# Exploring minibinder substitutions against a transport-associated OB domain

The target is the transport-associated OB type 1 domain-containing protein from Thermoprotei.

Target sequence: MPVRENIIDARFSGREVEFKVMGVNEPIRGLIDEVSRYEIGLRVKDKAYVIYRHAILTAKVEPTELHGFSAEQLNDTVINSEFIGSEIEIHLIDGSVVSGTLIKISKYEIGVKSGDEGLVIPKSSISYVVIVKTQ

Starting minibinder: GNLELLEFKVSKKDYEKVKPGKRIEVIGTATIRDENGRIREIKDIPTNLFLSEGLFSPPKLYIRFYDEEVGETVAFALDEEAMKKKLKVQ

Here is the predicted structure of the unmutated complex.
Amino acid sequence: MPVRENIIDARFSGREVEFKVMGVNEPIRGLIDEVSRYEIGLRVKDKAYVIYRHAILTAKVEPTELHGFSAEQLNDTVINSEFIGSEIEIHLIDGSVVSGTLIKISKYEIGVKSGDEGLVIPKSSISYVVIVKTQ
Amino acid sequence: GNLELLEFKVSKKDYEKVKPGKRIEVIGTATIRDENGRIREIKDIPTNLFLSEGLFSPPKLYIRFYDEEVGETVAFALDEEAMKKKLKVQ
């Protein structure tokens, strides 16, 4: 049996999961809408959250959900080029927050316009993103 | 190896329960192709269906059931085009 890359896979779409996340004091609990290789998209109340897997300390699931797998190949990301122009709130692993417009997405970085500044943010520095407004 | 969902049949009555953002339980019949290219049908199988809200991409229908030959719960995701080909509502 091959070693799977992720335990949280497409089987978890539609499940409510509680995440403890780097730089975040309170767990984030939401309904998983989309699962990708590096990112998980959730609905948290009326907002769209994207949690970066590297920032997840724990994800609380039912023990029976540890069994099984998805036959589907996952996309790499949830946040892709269709989100360019969106207003986003970026929560960093140190607990700080950057708000701005998503301008560019590369493999390892995102470019954000925040006020008069252009910020290049490594994805490894991001805990989660809230999508405030889509273009 | 890869499993591939070739077809999923579900009654019209059961499929009417599907709503974005809701998980539902139905009885369906799945046709799958295993890693060796063998095709098998699993009849009358309890199945979890979830139509995503499409917060991040166009909605997908997630189909999840326990496959006794594999010994695991397996999941498939159908986008709009795959639903047209593989989902049969009867």

Nothing here is measured: all structures and effects on binding are computed predictions.

## Ser57His

Problem: Ser57, in a binder loop, hydrogen-bonds to target Glu34. Would Ser57His count as an affinity-maturing substitution?

Solution: Yes, predicted affinity rises, and this candidate becomes the running best. His57 keeps that bond, adds others to target Asn80 and the Val78 backbone, and rests against Glu34, Val78 and Phe83. Its polar ring probably reaches partners that serine cannot.

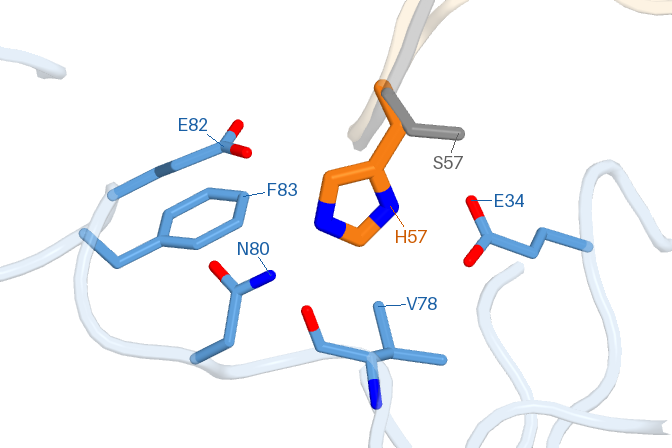
Ser57His, with the old side chain in gray, the new one in orange, and target Glu34, Val78, Asn80 and Phe83 in blue. The close-ups each come from a single predicted structure, whose polar contacts are dashed; the discussion ignores those that don't recur across predictions.

## Leu55Phe

Problem: In the same loop, Leu55 touches target Asp33, Arg43 and Ala48. Would Leu55Phe make the binder better?

Solution: Probably not; predicted binding is far worse. The backbone bond to target Asp33 survives, but the ring leaves that residue for Asp46 and Lys47. Leucine's shape may fit beside Asp33 better.

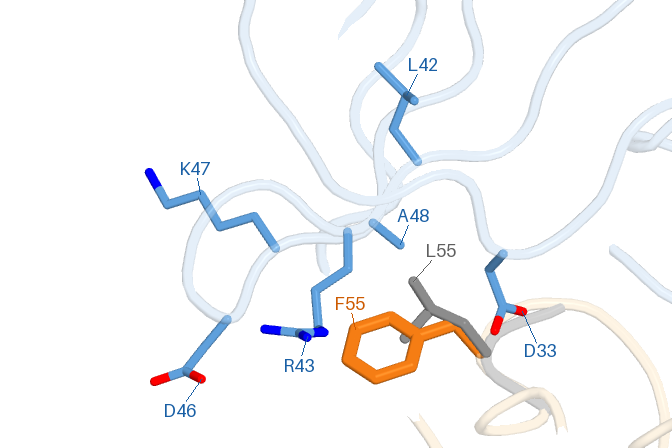
Leu55Phe with target Asp33, Arg43, Asp46, Lys47 and Ala48.

## Glu53Ile

Problem: Binder loop residue Glu53 forms a salt bridge with target Arg43 but lies near the like-charged Asp33. Does binding get worse or better with Glu53Ile?

Solution: Most likely neither, the model says, so Glu53 stays for now. Isoleucine contacts both target residues. Relief from repulsion may offset the lost salt bridge.

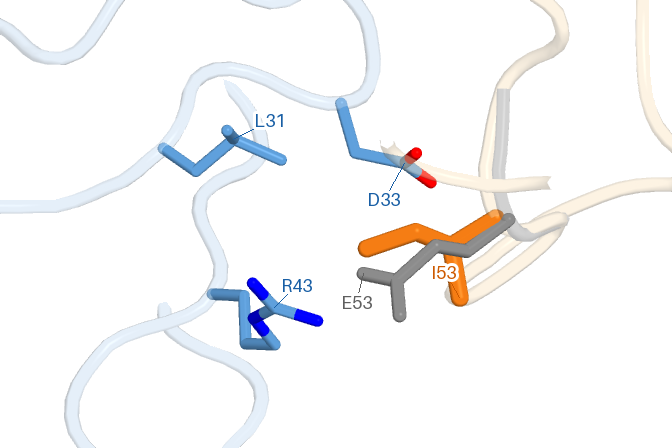
Glu53Ile beside target Leu31, Asp33 and Arg43.

## Leu3Phe

Problem: Leu3, in the binder's N-terminal loop, only grazes target Phe69 and Ala71. What's the binding verdict on Leu3Phe?

Solution: Indifferent: no real change is predicted, and Leu3 stays. The ring makes fuller contact with both residues, apparently without adding much.

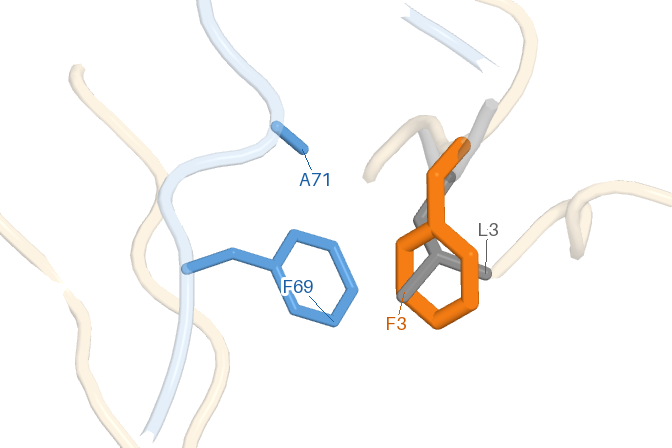
Leu3Phe with target Phe69 and Ala71.

## Gly1Asn

Problem: Gly1, at the binder's tip, has no lasting contact with the target. How does Gly1Asn compare with the running best in affinity?

Solution: It matches it closely in the prediction and is not kept. Asn1 reaches target Phe69, but a chain end may be too mobile to profit.

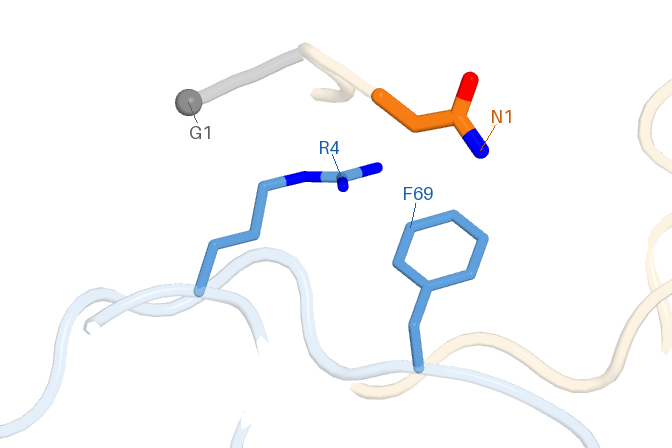
Gly1Asn near target Arg4 and Phe69, with the old binder laid onto the new pose.

## Phe50Thr

Problem: Phe50, on the binder's third strand, lies against target Ser13 and Gly14. Good or bad for binding: Phe50Thr?

Solution: Neither, as modelled, and Phe50 remains. Threonine only brushes those residues, while binder Arg23 and Gly54 gain hydrogen bonds to target Arg11 and Asp33, respectively. Either these compensate or the ring contributes little.

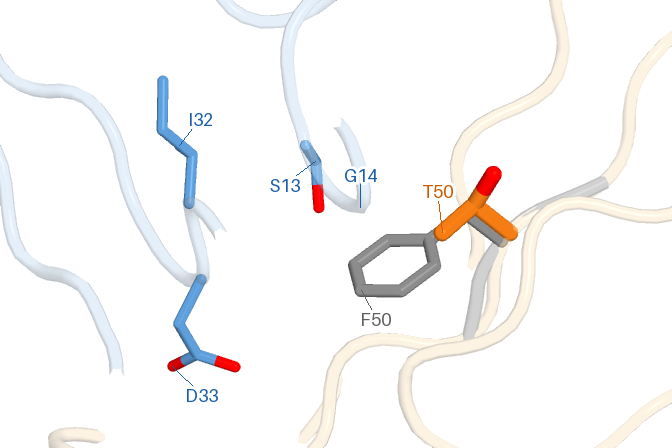
Phe50Thr with target Ser13, Gly14, Ile32 and Asp33.

## Asn48Ser

Problem: Asn48, on that same binder strand, makes no steady target contact. Would Asn48Ser mature affinity?

Solution: Yes, computed affinity improves, and Ser48 joins the running best. It has no steady contact either. Elsewhere, binder Phe56 picks up target Glu34 and Ile131, and binder Arg23 loses target Gly14, but the contacts do not clearly explain the gain.

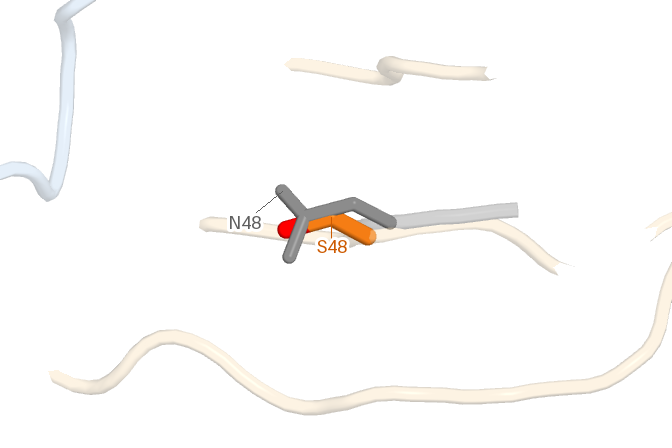
Asn48Ser, with no target residue close enough to draw.

## His57Gly

Problem: Binder His57 engages target Glu34, Val78, Asn80 and Phe83. Would His57Gly improve the binder?

Solution: Probably not; it looks worse in the model, so His57 stays. Glycine gives up those contacts and merely skims target Glu82, while binder Leu55 loses its backbone bond to target Asp33. Removing the ring may also loosen the loop.

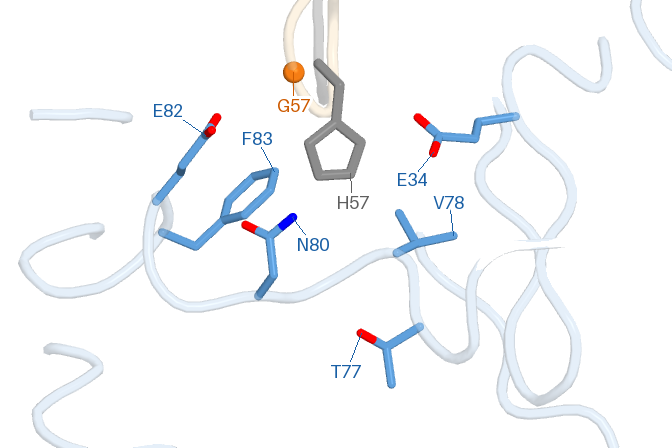
His57Gly among target Glu34, Val78, Asn80, Glu82 and Phe83.

## Ser52Lys

Problem: Binder loop residue Ser52 makes only glancing contact with target Asp33. Can you tell whether binding gets worse or better with Ser52Lys?

Solution: Much worse, according to the prediction. The model cannot place this candidate reliably, so there are no contacts to explain the result. A nearby acid evidently does not guarantee that lysine will help.

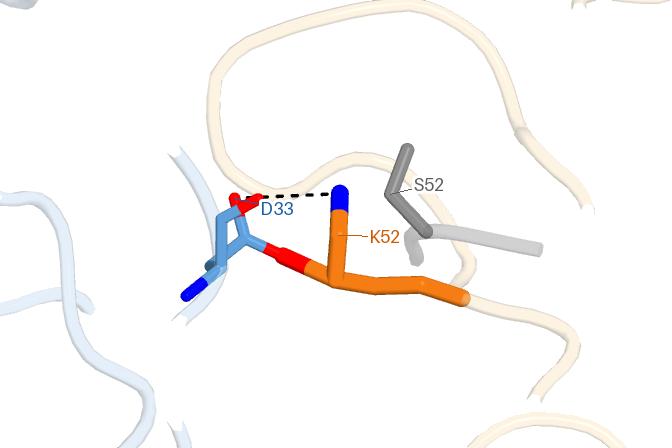
Ser52Lys with target Asp33.

## Glu53Arg

Problem: Binder Glu53 pairs with target Arg43, and its backbone bonds to target Asp33. What's the verdict on the charge reversal Glu53Arg?

Solution: Unfavorable: weaker binding is expected. The backbone bond persists, but the salt bridge gives way to two neighboring positive charges, which probably repel.

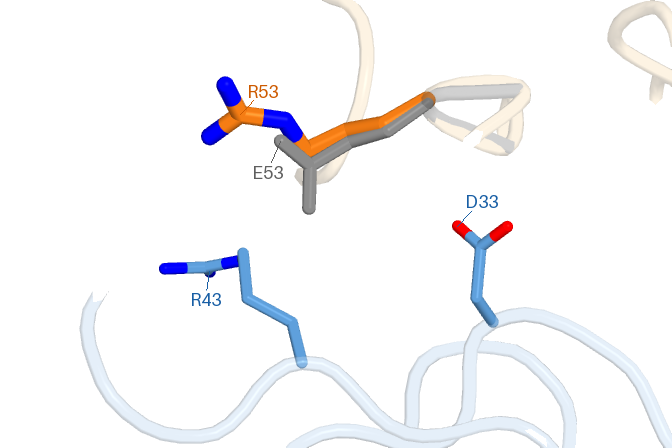
Glu53Arg beside target Asp33 and Arg43.

## Arg64Ile

Problem: Arg64, on the binder's fourth strand, touches target Arg11 and forms a salt bridge with target Glu65, close to the target's positive Arg15. How does Arg64Ile compare with the running best?

Solution: It outperforms it in predicted affinity and is carried forward. Ile64 still touches target Arg11, and binder Arg23 gains hydrogen bonds to the backbone of target Arg11 and Ser13. Shedding a positive charge near the target's arginines may outweigh the lost salt bridge.

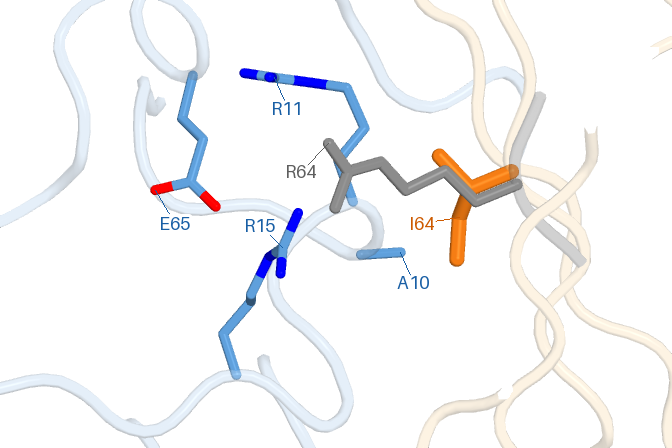
Arg64Ile with target Ala10, Arg11, Arg15 and Glu65.

## Phe76Met

Problem: Phe76, on the binder's fifth strand, leans on target Ala71. Is Phe76Met good or bad for binding?

Solution: Neither, by the prediction, so Phe76 stays. Methionine makes the same contact, suggesting that an aromatic ring is optional here.

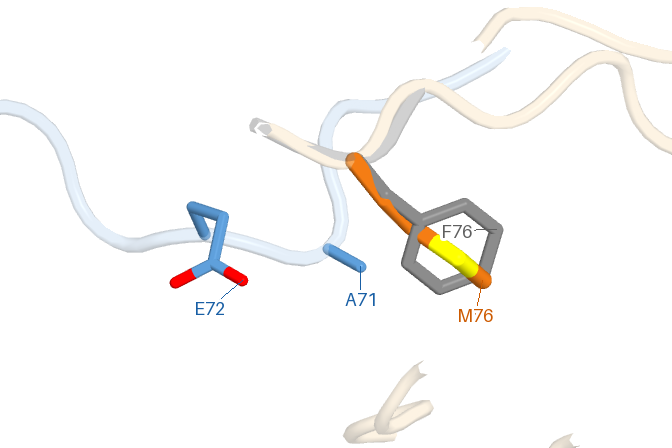
Phe76Met near target Ala71 and Glu72.

## Glu53Leu

Problem: Binder Glu53 still sits near both an opposite charge, target Arg43, and a like one, target Asp33. Would Glu53Leu be affinity-maturing?

Solution: Yes, modelled affinity increases, and Leu53 enters the running best. It rests against target Arg43 and keeps the backbone bond to Asp33. The backbones of binder Gly54 and Ala77 gain bonds to target Asp33 and Glu72, respectively. Isoleucine also removes the charge yet brings no gain, so shape, or the substitutions adopted since, probably matters too.

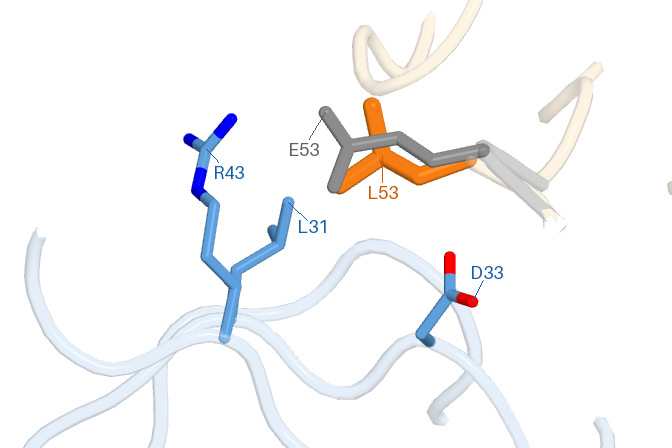
Glu53Leu with target Leu31, Asp33 and Arg43.

## Ala75Glu

Problem: Ala75, on the binder's fifth strand, nestles against target Ala10 and Arg11 and pairs backbone to backbone with target Phe69 and Ala71. Would Ala75Glu make a better binder?

Solution: Probably not; it looks far worse in the model. Glutamate still touches target Ala10 and Arg11, but both backbone bonds vanish. The larger, charged side chain probably pries the chains apart.

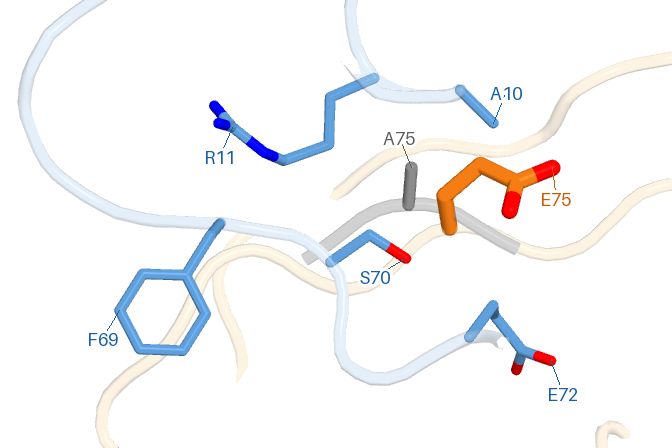
Ala75Glu among target Ala10, Arg11, Phe69, Ser70 and Glu72.

## Phe56Tyr

Problem: Binder loop residue Phe56 occupies a largely nonpolar pocket that includes target Leu42, Ala48, Val50, Val78, Phe83 and Ile131. Is binding worse or better with Phe56Tyr?

Solution: Worse, the model predicts. Tyrosine adds hydrogen bonds to the backbone of target Leu42 and Tyr49, while binder His57 loses contact with target Phe83. The new bonds may not repay the cost of burying a hydroxyl.

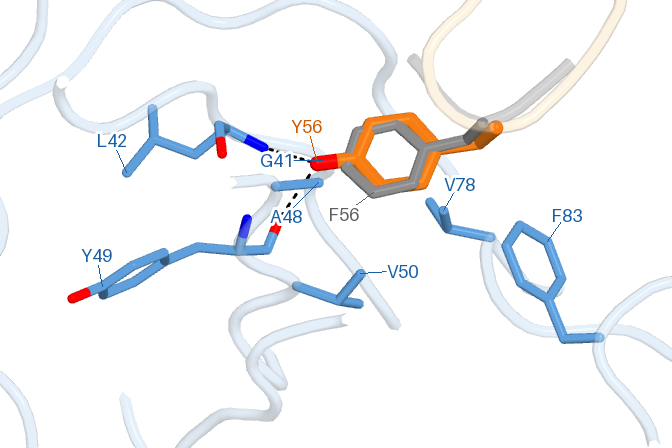
Phe56Tyr with target Leu42, Ala48, Tyr49, Val50, Val78 and Phe83.

## Leu53Met

Problem: Binder Leu53 touches target Arg43, with a backbone bond to target Asp33. What's the binding verdict on Leu53Met?

Solution: Indifferent: predicted binding holds level, and Leu53 stays. Methionine additionally rests against target Leu31 and Asp33, but it seems to be simply another suitable nonpolar side chain.

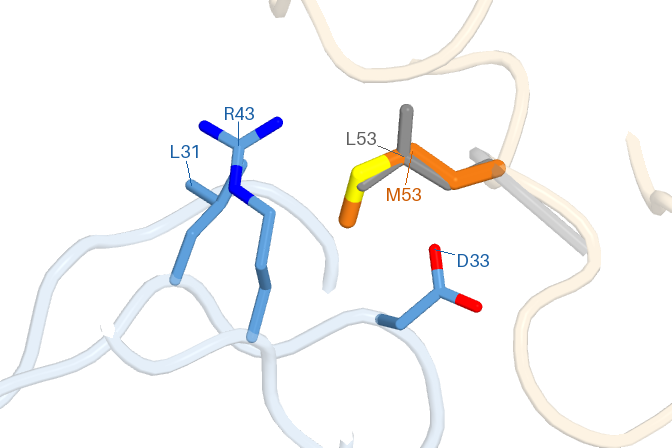
Leu53Met beside target Leu31, Asp33 and Arg43.

## Leu55Lys

Problem: Binder Leu55 lies against target Asp33 and Arg43. How does Leu55Lys measure up to the running best?

Solution: It falls far short in computed affinity. Lysine bonds to the backbone of target Asp46 but, like phenylalanine, stops packing against Asp33. That shared loss suggests leucine's fit matters more than reaching new partners.

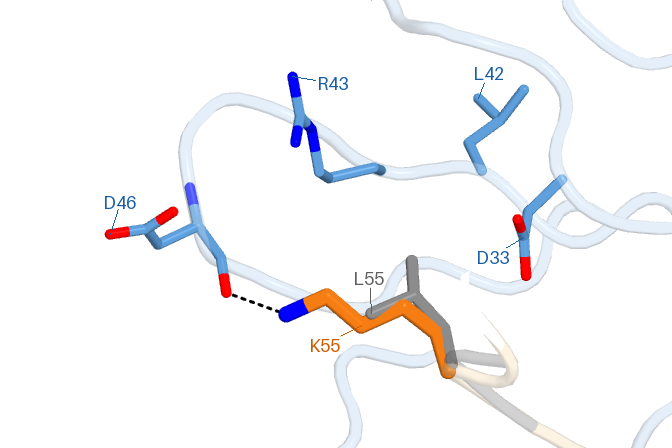
Leu55Lys with target Asp33, Leu42, Arg43 and Asp46.

## Leu53Tyr

Problem: The side chain of binder Leu53 meets target Arg43 without any hydrogen bond. Good or bad for binding: Leu53Tyr?

Solution: Bad, as predicted, although tyrosine hydrogen-bonds to target Arg43 and touches Asp33. Binder Ala77 loses its backbone bond to target Glu72, hinting that the bulky ring shifts how the binder sits.

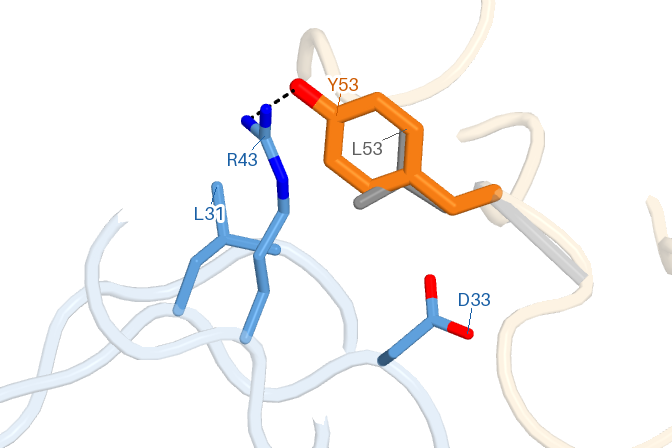
Leu53Tyr near target Leu31, Asp33 and Arg43.

## Ala75Leu

Problem: The methyl group of binder Ala75 sits by target Ala10 and Arg11, while its backbone bonds to target Phe69 and Ala71. Would Ala75Leu mature affinity?

Solution: No, it sharply erodes predicted affinity. Leucine adds contact with target Glu72 but loses both backbone bonds. Glutamate loses them too, so size is a likelier cause than charge.

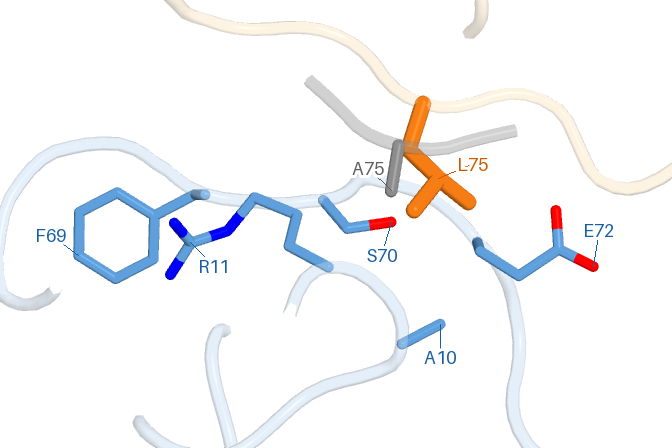
Ala75Leu with target Ala10, Arg11, Phe69, Ser70 and Glu72.

## Asn48Ser + Glu53Leu + Ser57His + Arg64Ile

The best candidate overall carries these four substitutions. It is predicted to bind far better than the starting design, with a confidently modelled interface.

Final sequence: GNLELLEFKVSKKDYEKVKPGKRIEVIGTATIRDENGRIREIKDIPTSLFLSLGLFHPPKLYIIFYDEEVGETVAFALDEEAMKKKLKVQ

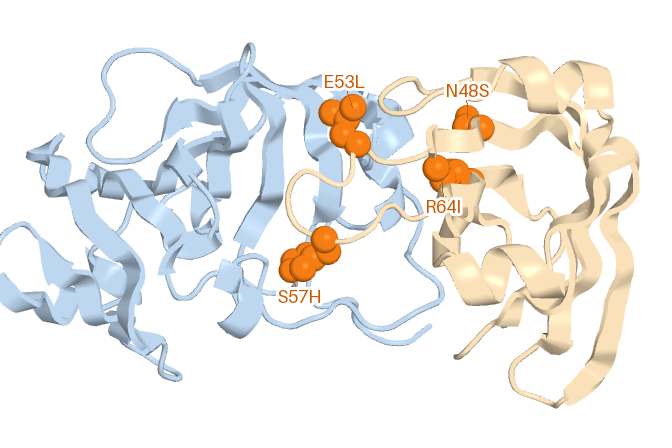
The whole final complex, with the target in pale blue, the binder in pale orange and the substituted side chains as orange spheres.

## What this target wants from a binder

The predictions favor two main anchors. One is the binder loop from 53 to 57, whose backbone bonds to target Asp33. It does best with leucine or methionine at 53 against target Arg43, leucine at 55, phenylalanine at 56 in the nonpolar pocket, and histidine at 57 for both packing and hydrogen bonds.

The other is the binder's fifth strand, where Thr73 and Ala75 pair with the target backbone around Phe69 and Ala71. Position 75 appears to need a small side chain. Elsewhere on the binder, the predictions prefer isoleucine to arginine at 64, near target Arg11 and Arg15, and serine at 48 for unclear reasons. Positions 1, 3, 50 and 76 tolerate the substitutions tried.

The binder features to avoid, on these predictions, are bulk at 75, lysine at 52, lysine or phenylalanine at 55, arginine or tyrosine at 53, a hydroxyl on the ring at 56, and glycine at 57. An extra hydrogen bond or contact is no assurance of better predicted binding; preserving the fit of both anchors seems to matter more.